Editing a minibinder against a DUF4376 domain-containing protein

The target was a DUF4376 domain-containing protein, with this sequence: MAKAKNTYSWNCKTVDCYPSKDDNTDVVYNIHWRYTCTSDKVDAESNPYTATIIGTQVISTDDITDFIPFSDLTNAKVTEWCESALGAEKVDEMKSNLDAQIAEKINPTSVTLSVSE

The starting binder had this sequence: QNSNYIMFSGNDKEEFAEQFKKAFKEGDSEEFLRQFKKLFPLVDDIFSEEEFDELYEELKELLQ

Folding the sequences together gives this model.
Amino acid sequence: MAKAKNTYSWNCKTVDCYPSKDDNTDVVYNIHWRYTCTSDKVDAESNPYTATIIGTQVISTDDITDFIPFSDLTNAKVTEWCESALGAEKVDEMKSNLDAQIAEKINPTSVTLSVSE
Amino acid sequence: QNSNYIMFSGNDKEEFAEQFKKAFKEGDSEEFLRQFKKLFPLVDDIFSEEEFDELYEELKELLQ
């Protein structure tokens, strides 16, 4: 069986902010994130198999040396903060979890069928 | 310092709902409920707003 080629993407959709902290406005302290795995394999309708983890991640606001105003903040920068706080080992575990979910969708170990009248 | 996180994975709203209920029961239920609606943007392709609000009300009743 050919192994699926998986790609992974972050979407840090919303953040929680302190409106004011240490003379800075809208200081991010919590990230609401979505991490999606997309396979190069497709189902019968030609849609790629996908799998998703969602979560939240608190980040430190105790030592803000390079504050970024919210209007300048990007998904890429928030993602950088999120990955740094989660750590490489945890992100690798997330990728493995998503890979397993994709594999199960491609080759289900069980199915549920409805009995008709 | 920022090891505090919560994670959910699932393929459909039933699987996500089950994980939300588990986190609610195993953690600080009042705090989870206070933060619950912030999760909706993360699953708005899986739950309708009405379905997510119904789940919120279900969890709120479990605090009784």
């Amino acid at each position: 069986m050919a192994k699926a080629k998986n790609t992974y993407s972050w979407n840090c959709k919303t953040v929680d902010c302190y409106p004011s902290k240490d003379d800075n406005t809208d200081v991010v302290y919590n990230i609401h994130w979505r991490y999606t795995c997309t396979s190069d394999k497709v189902d019968a309708e030609s849609n790629p198999y996908t799998a998703t983890i969602i979560g939240t991640q608190v980040i430190s606001t105790d030592d803000i040396t390079d504050f970024i105003p919210f209007s300048d903040l990007t998904n890429a920068k928030v993602t950088e903060w999120c990955e740094s706080a989660l750590g490489a080992e945890k992100v690798d575990e997330m990728k493995s979890n998503l890979d397993a979910q994709i594999a199960e969708k491609i080759n289900p170990t069980s199915v549920t069928l409805s009995v008709s009248e | 310092q920022n090891s505090n996180y919560i994670m959910f994975s699932g393929n459909d709203k039933e699987e996500f709902a089950e994980q939300f209920k588990k986190a609610f029961k195993e953690g600080d239920s009042e705090e989870f409920l206070r933060q619950f609606k912030k999760l909706f943007p993360l699953v708005d392709d899986i739950f309708s707003e009405e379905e997510f609000d119904e789940l919120y009300e279900e969890l709120k009743e479990l605090l009784q």

All the structures and effects described here were computed by structure prediction, not measured, and real binding may differ.

Step 1. We begin with three edits made together: N2L, P41D and L42Q. The binder's N2 lay against target V58. Its P41 rested on target T14 and made a backbone hydrogen bond to K13, while its L42 nestled among target K13, H32, W33 and I54, with a backbone hydrogen bond to R34. With these edits, predicted binding weakened sharply. The variant could not be placed reliably on the target. A polar glutamine may have been a poor substitute for so well enclosed a leucine, but no single edit could be blamed. The starting design remained the incumbent, the best so far.

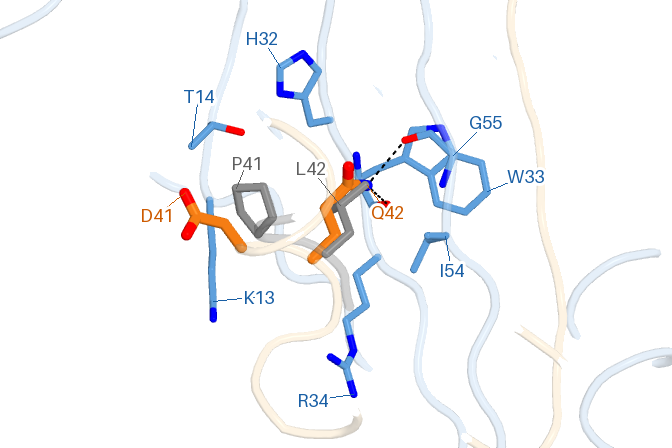
The binder's L42Q and P41D near target K13, T14, H32, W33, R34 and I54, with old side chains in gray, new ones in orange and target residues in blue. Dashes in these pictures mark polar contacts in a single prediction; the text counts only contacts that most of the models share.

Step 2. Next came S3A, F20L and K38L. The binder's S3 only grazed target Q57, its F20 leaned on target I54, and its K38 lay against target D16 and H32, forming a salt bridge with D16. In the prediction, the trio appeared to compromise binding. Again no dependable pose emerged. Losing the lysine's charge or shrinking the phenylalanine could each have mattered, and the incumbent stayed.

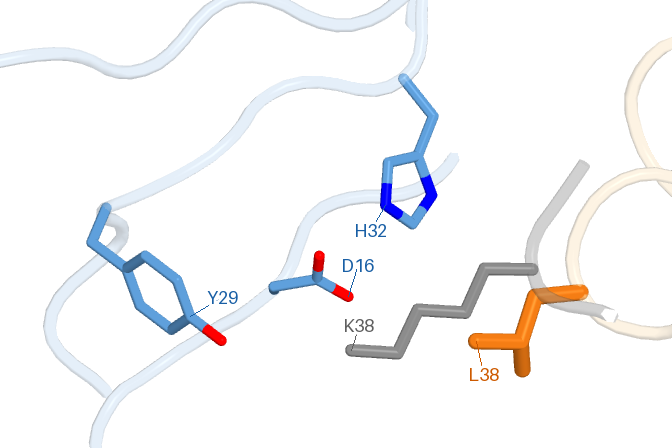
The binder's K38L beside target D16, Y29 and H32.

Step 3. Y5N changed a loop tyrosine just ahead of the binder's strand, which touched target Q57, L86 and K90 and hydrogen-bonded to K90. The predicted affinity conferred by Y5N roughly equaled that of the incumbent. The asparagine gave up L86 and K90, but hydrogen-bonded to target Q57 and to the backbone of V58. One set of contacts had apparently paid for the other, and the edit was not kept.

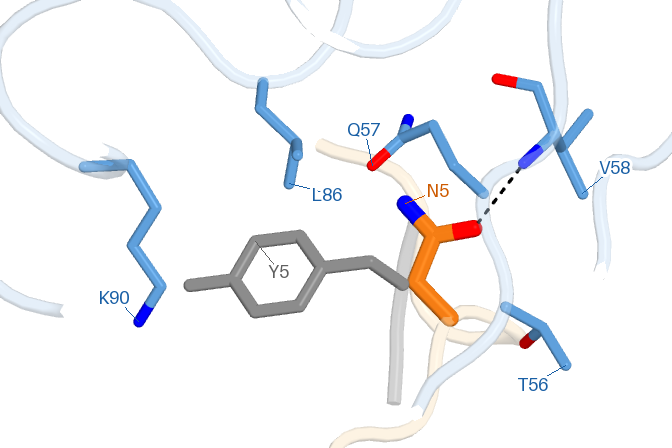
The binder's Y5N among target Q57, V58, L86 and K90.

Step 4. L42T was a lone edit to the leucine in the binder's second helix that sat among target K13, H32, W33 and I54. When it was applied, the predicted hold on the target weakened. No trustworthy arrangement of the complex was found. Threonine is shorter, partly polar and less comfortable in a helix, so it probably could not fill the site as leucine had. The incumbent kept L42.

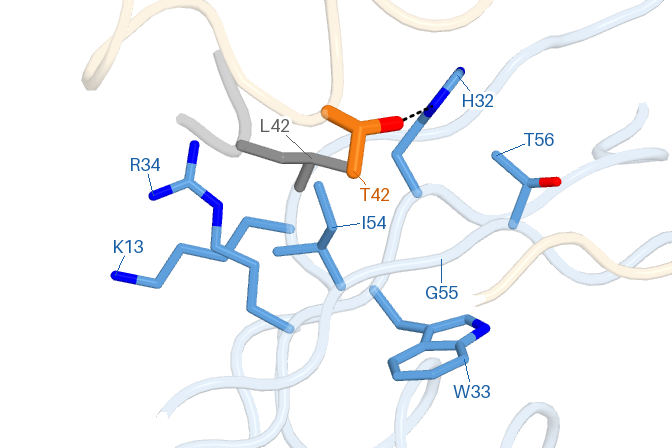
The binder's L42T facing target K13, H32, W33, R34 and I54.

Step 5. N2S altered the asparagine near the binder's N terminus that lay against target V58. Predicted binding after N2S was on par with that of the incumbent. The serine made no lasting contact with the target, which suggested that the original touch had been worth little. The edit was not carried forward.

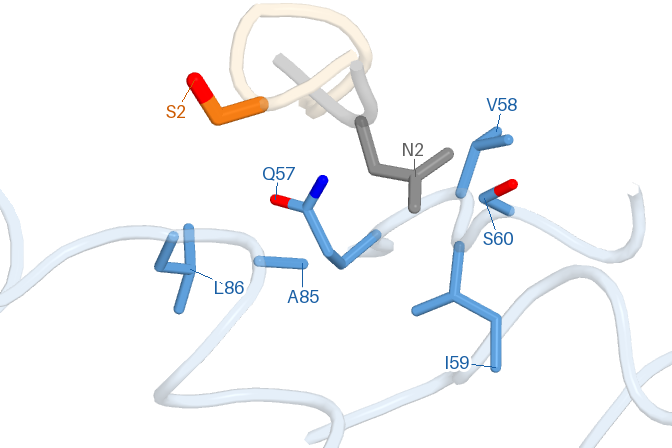
The binder's N2S near target Q57, V58 and I59.

Step 6. G10V put a side chain just beyond the end of the binder's strand, where the glycine had only brushed target T52 and Q101. With G10V, predicted binding improved. The valine formed a backbone-to-backbone hydrogen bond with target T52 and settled against T52 and I54. The binder's S9 and N11 gained hydrogen bonds to target Q101, and its L42 came to rest on R34. At the strand's other end, binder Y5 lost its contact with target Q57 and its hydrogen bond to K90, and binder I6 lost its backbone pairing with target T56.

Why might that trade have paid? Glycine is flexible, whereas the beta-branched valine favors an extended backbone, so it likely prolonged the pairing between the two strands while covering nonpolar surface. The G10V design became the incumbent.

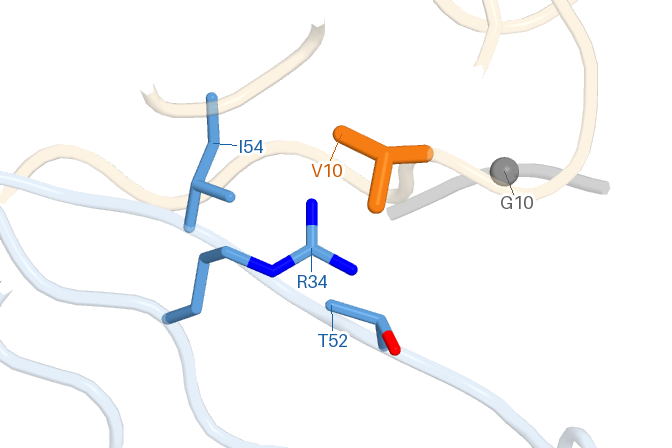
The binder's G10V near target R34, T52 and I54, with the old binder laid onto the new pose.

Step 7. K38E reversed the charge of the binder lysine that touched target H32 and formed a salt bridge with target D16. In the model, K38E appeared to compromise binding. The glutamate sat close to D16, so an attraction had presumably become a repulsion. That reading also fitted step 2, where an uncharged leucine occupied this position, though alongside other edits. K38 stayed.

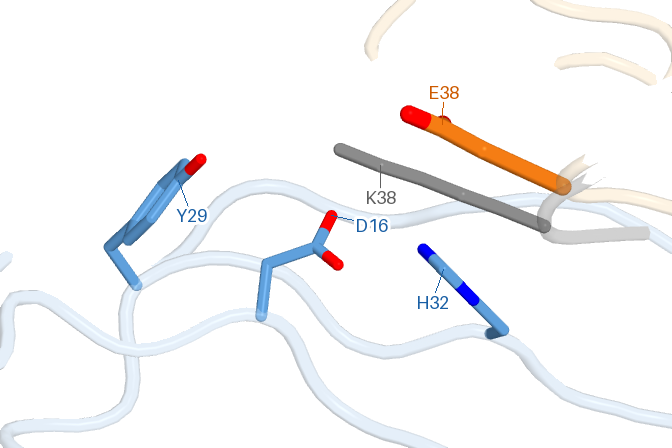
The binder's K38E beside target D16, Y29 and H32.

Step 8. F8E fell in the middle of the binder's strand, where the phenylalanine paired backbone to backbone with target I54 and also lay against it. The predicted affinity conferred by F8E trailed far behind the incumbent's. The glutamate hydrogen-bonded to target N97 instead, and the ties to I54 were gone. Binder N4 and Y5 picked up hydrogen bonds to target V58 and T56 respectively, but binder Y5 left K90 and binder V10 stopped resting on T52. A charged side chain here seems to have disturbed the alignment of the strands, and the edit was dropped.

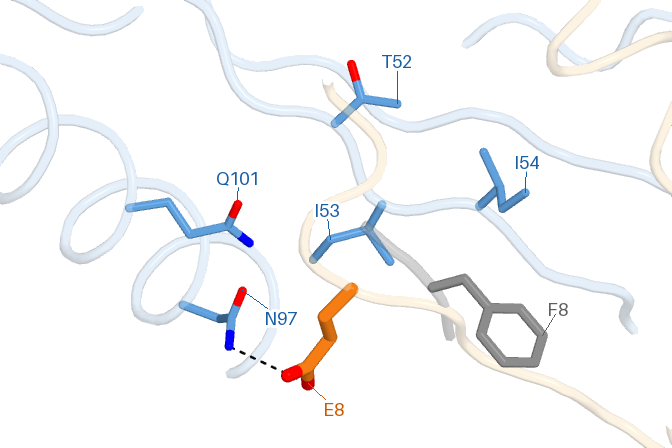
The binder's F8E among target I53, I54, N97 and Q101.

Step 9. Y5N, I6L and P41T came together. In the incumbent, binder Y5 rested on target L86 and K90, binder I6 skimmed target I54 and G55, and binder P41 touched target T14 and hydrogen-bonded through its backbone to K13. When these edits were applied, the predicted hold on the target persisted about unchanged. The new N5 hydrogen-bonded to target Q57 and V58, the new L6 paired with target T56, and binder M7 gained contact with target W33 and K90. Meanwhile the new T41 kept the bond to K13 but not the contact with T14, and binder D44 lost its salt bridge to target K13. Gains along the strand may have offset losses by the helix. The incumbent stood.

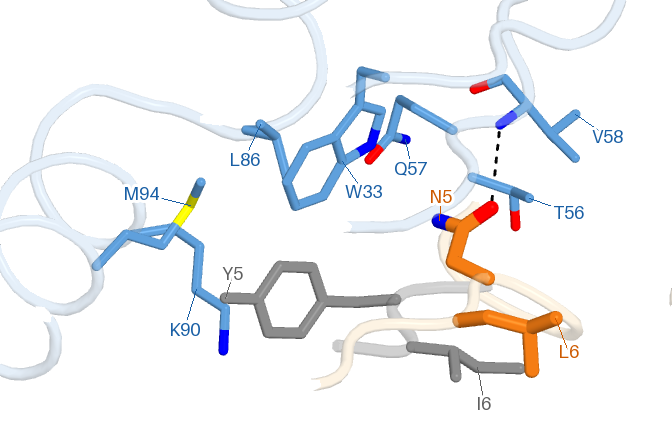
The binder's Y5N and I6L near target W33, T56, Q57, V58 and K90.

Step 10. F16H changed a phenylalanine in the binder's first helix that pressed on target I54. Predicted binding after F16H was much worse than that of the incumbent. The variant had no convincing position on the target. Histidine keeps a ring but is smaller and more polar, so it probably made a poor cover for an isoleucine, and it may have unsettled the binder's own core too. F16 was retained.

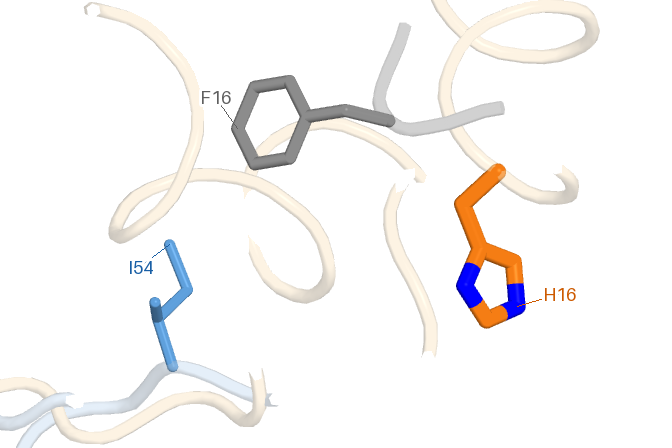
The binder's F16H near target I54, with the variant laid onto the earlier design's pose.

Step 11. Y5N returned on its own, now in the design carrying V10, where the tyrosine rested on target L86 and K90. With Y5N, predicted binding held about steady. This time the asparagine found no consistent partner. Binder I6 regained its pairing with target T56 and binder M7 met target W33, while binder F8 stopped leaning on I54 and binder D44 lost its salt bridge to K13. The tyrosine again looked dispensable, but the incumbent did not change.

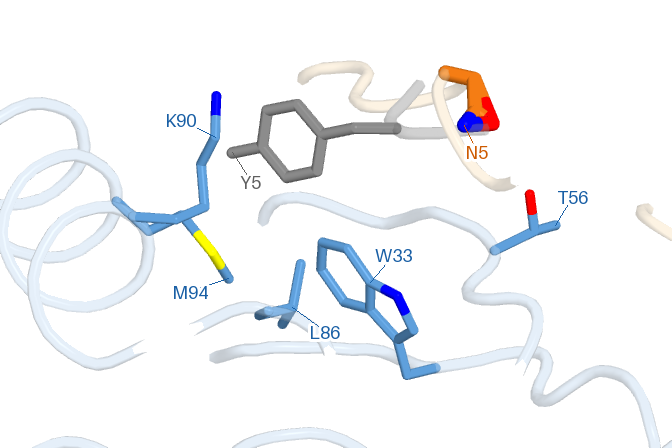
The binder's Y5N near target T56, L86 and K90.

Step 12. N4I, Y5N and I6L rewrote three consecutive binder positions. N4 had lain against target V58, Y5 against L86 and K90, and I6 had only skimmed I54 and G55. In the prediction, the combination appeared to boost binding. The new I4 lightly touched target T56, N5 lay on Q57 and hydrogen-bonded to the backbone of V58, and L6 made backbone hydrogen bonds with T56. Binder M7 gained contact with target W33, though binder F8 no longer leaned on I54.

Firmer pairing at this end of the strand was a plausible reason, but similar contacts had appeared in step 9 without a gain. That variant lacked N4I and carried P41T, so the credit could not be assigned to one edit. All three entered the new incumbent.

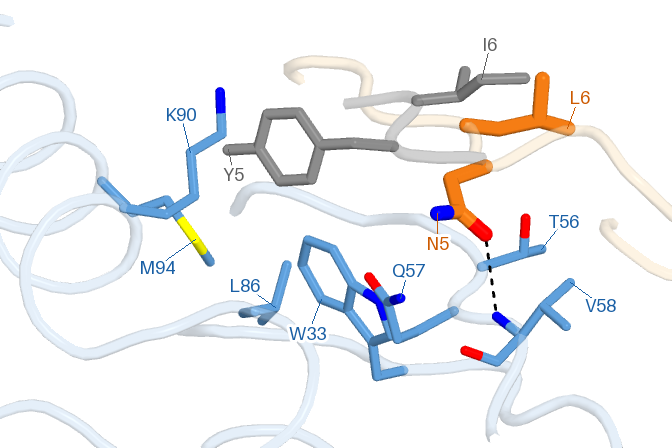
The binder's Y5N and I6L beside target W33, T56, Q57 and V58.

Step 13. S9I replaced a serine in the binder's strand that hydrogen-bonded to target Q101. The predicted affinity conferred by S9I exceeded that of the incumbent. The isoleucine lay against Q101 in place of that bond. An exposed hydrogen bond competes with water and often earns little, whereas isoleucine buries more surface and favors a strand, which may explain the gain. This design became the incumbent.

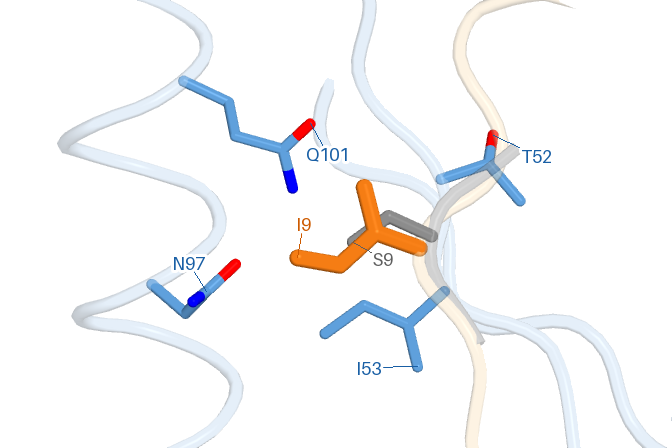
The binder's S9I among target T52, I53, N97 and Q101.

Step 14. L42E placed a negative charge at the binder leucine that now touched target K13, H32, W33, R34 and I54. When it was applied, the predicted hold on the target weakened greatly. No reliable complex came out. The nearby lysine and arginine might have seemed inviting for a glutamate, but taken with the glutamine and threonine variants, the result suggested that this site needed nonpolar bulk. L42 remained.

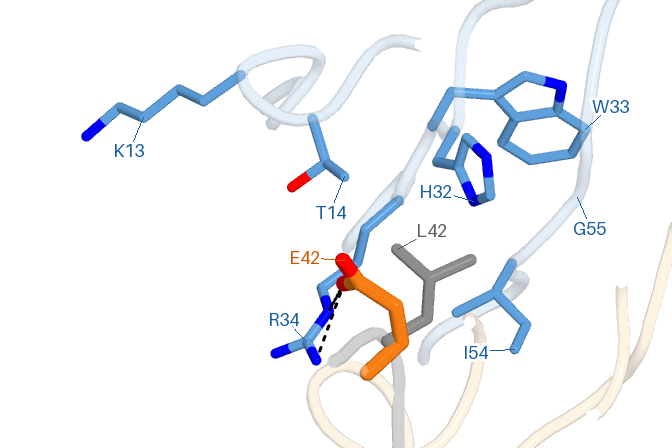
The binder's L42E facing target K13, H32, W33, R34 and I54.

Step 15. L6I, D44Y and D45E were tried together. Binder L6 paired with and lay against target T56, binder D44 was in faint contact with target K13, and binder D45 formed a salt bridge with target R34. Predicted binding after these edits was far worse than that of the incumbent. Yet I6 kept the pairing, E45 kept the salt bridge and Y44 grazed R34, while binder F8 and V43 gained contact with target I54. The losses lay elsewhere: binder P41 left target K13 and T14, and binder N11 lost its hydrogen bond to target K105. The binder may have shifted, but the contacts did not fully explain so large a drop. None of the edits was kept.

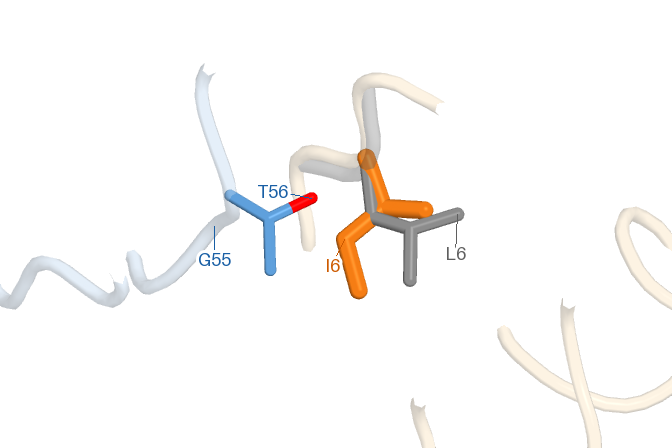
The binder's L6I beside target G55 and T56.

Step 16. L39M changed a leucine in the binder's second helix that only just reached target T56. With L39M, predicted binding weakened sharply. The methionine brushed target I54, and binder L6 no longer lay against T56. Such small changes hardly accounted for the result, although the leucine may have been supporting the binder's own fold. The edit was discarded.

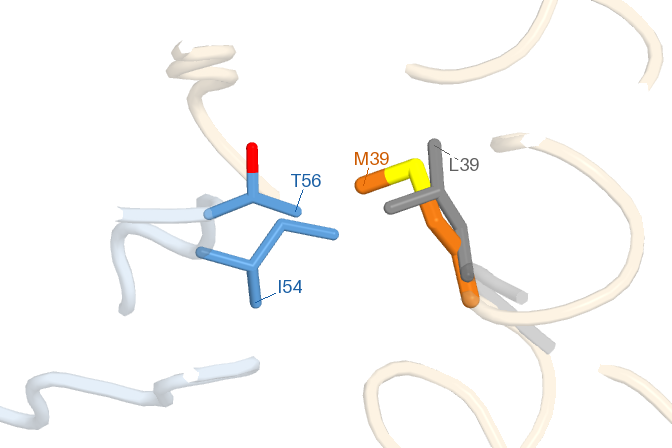
The binder's L39M near target I54 and T56.

The best design overall was the one from step 13, carrying N4I, Y5N, I6L, S9I and G10V. It had a confidently modelled interface and was predicted to bind far better than the starting design.

Its sequence was: QNSINLMFIVNDKEEFAEQFKKAFKEGDSEEFLRQFKKLFPLVDDIFSEEEFDELYEELKELLQ

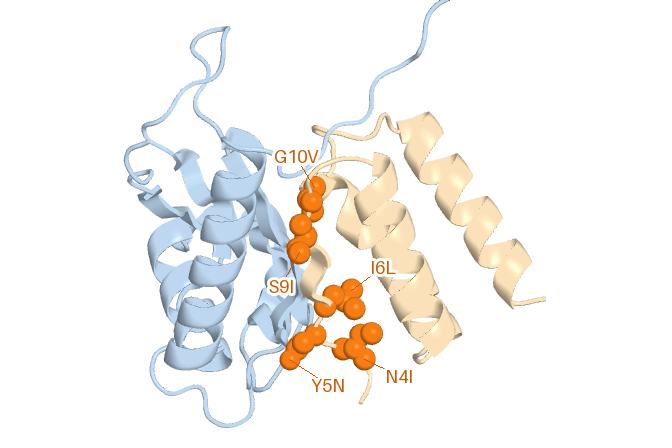
The whole final complex, with the target in pale blue, the binder in pale orange and the side chains that differ from the start as orange spheres.

So what did this target want? The predictions favored a binder strand running along target residues 52 to 58, with binder L6, F8 and V10 pairing their backbones with target T56, I54 and T52. They favored nonpolar, beta-branched side chains at binder positions 9 and 10, against target Q101 and I54. Binder M7 lay among target W33, I53, K90 and M94, and binder N11 hydrogen-bonded to target Q101 and K105, though neither was ever edited. Binder positions 2 and 5 were tolerant, and I4, N5 and L6 were favored as a set.

From the binder's helices, the predictions favored phenylalanine at 16 over target I54, leucine at 42 beside target H32 and W33, and a positive charge at 38 facing target D16. Binder P41 against target K13 and T14, and the salt bridge from binder D45 to target R34, completed that side. They argued against polar or charged replacements at binder positions 8, 16 and 42, against a negative charge at 38, and against even the mild change from leucine to methionine at 39.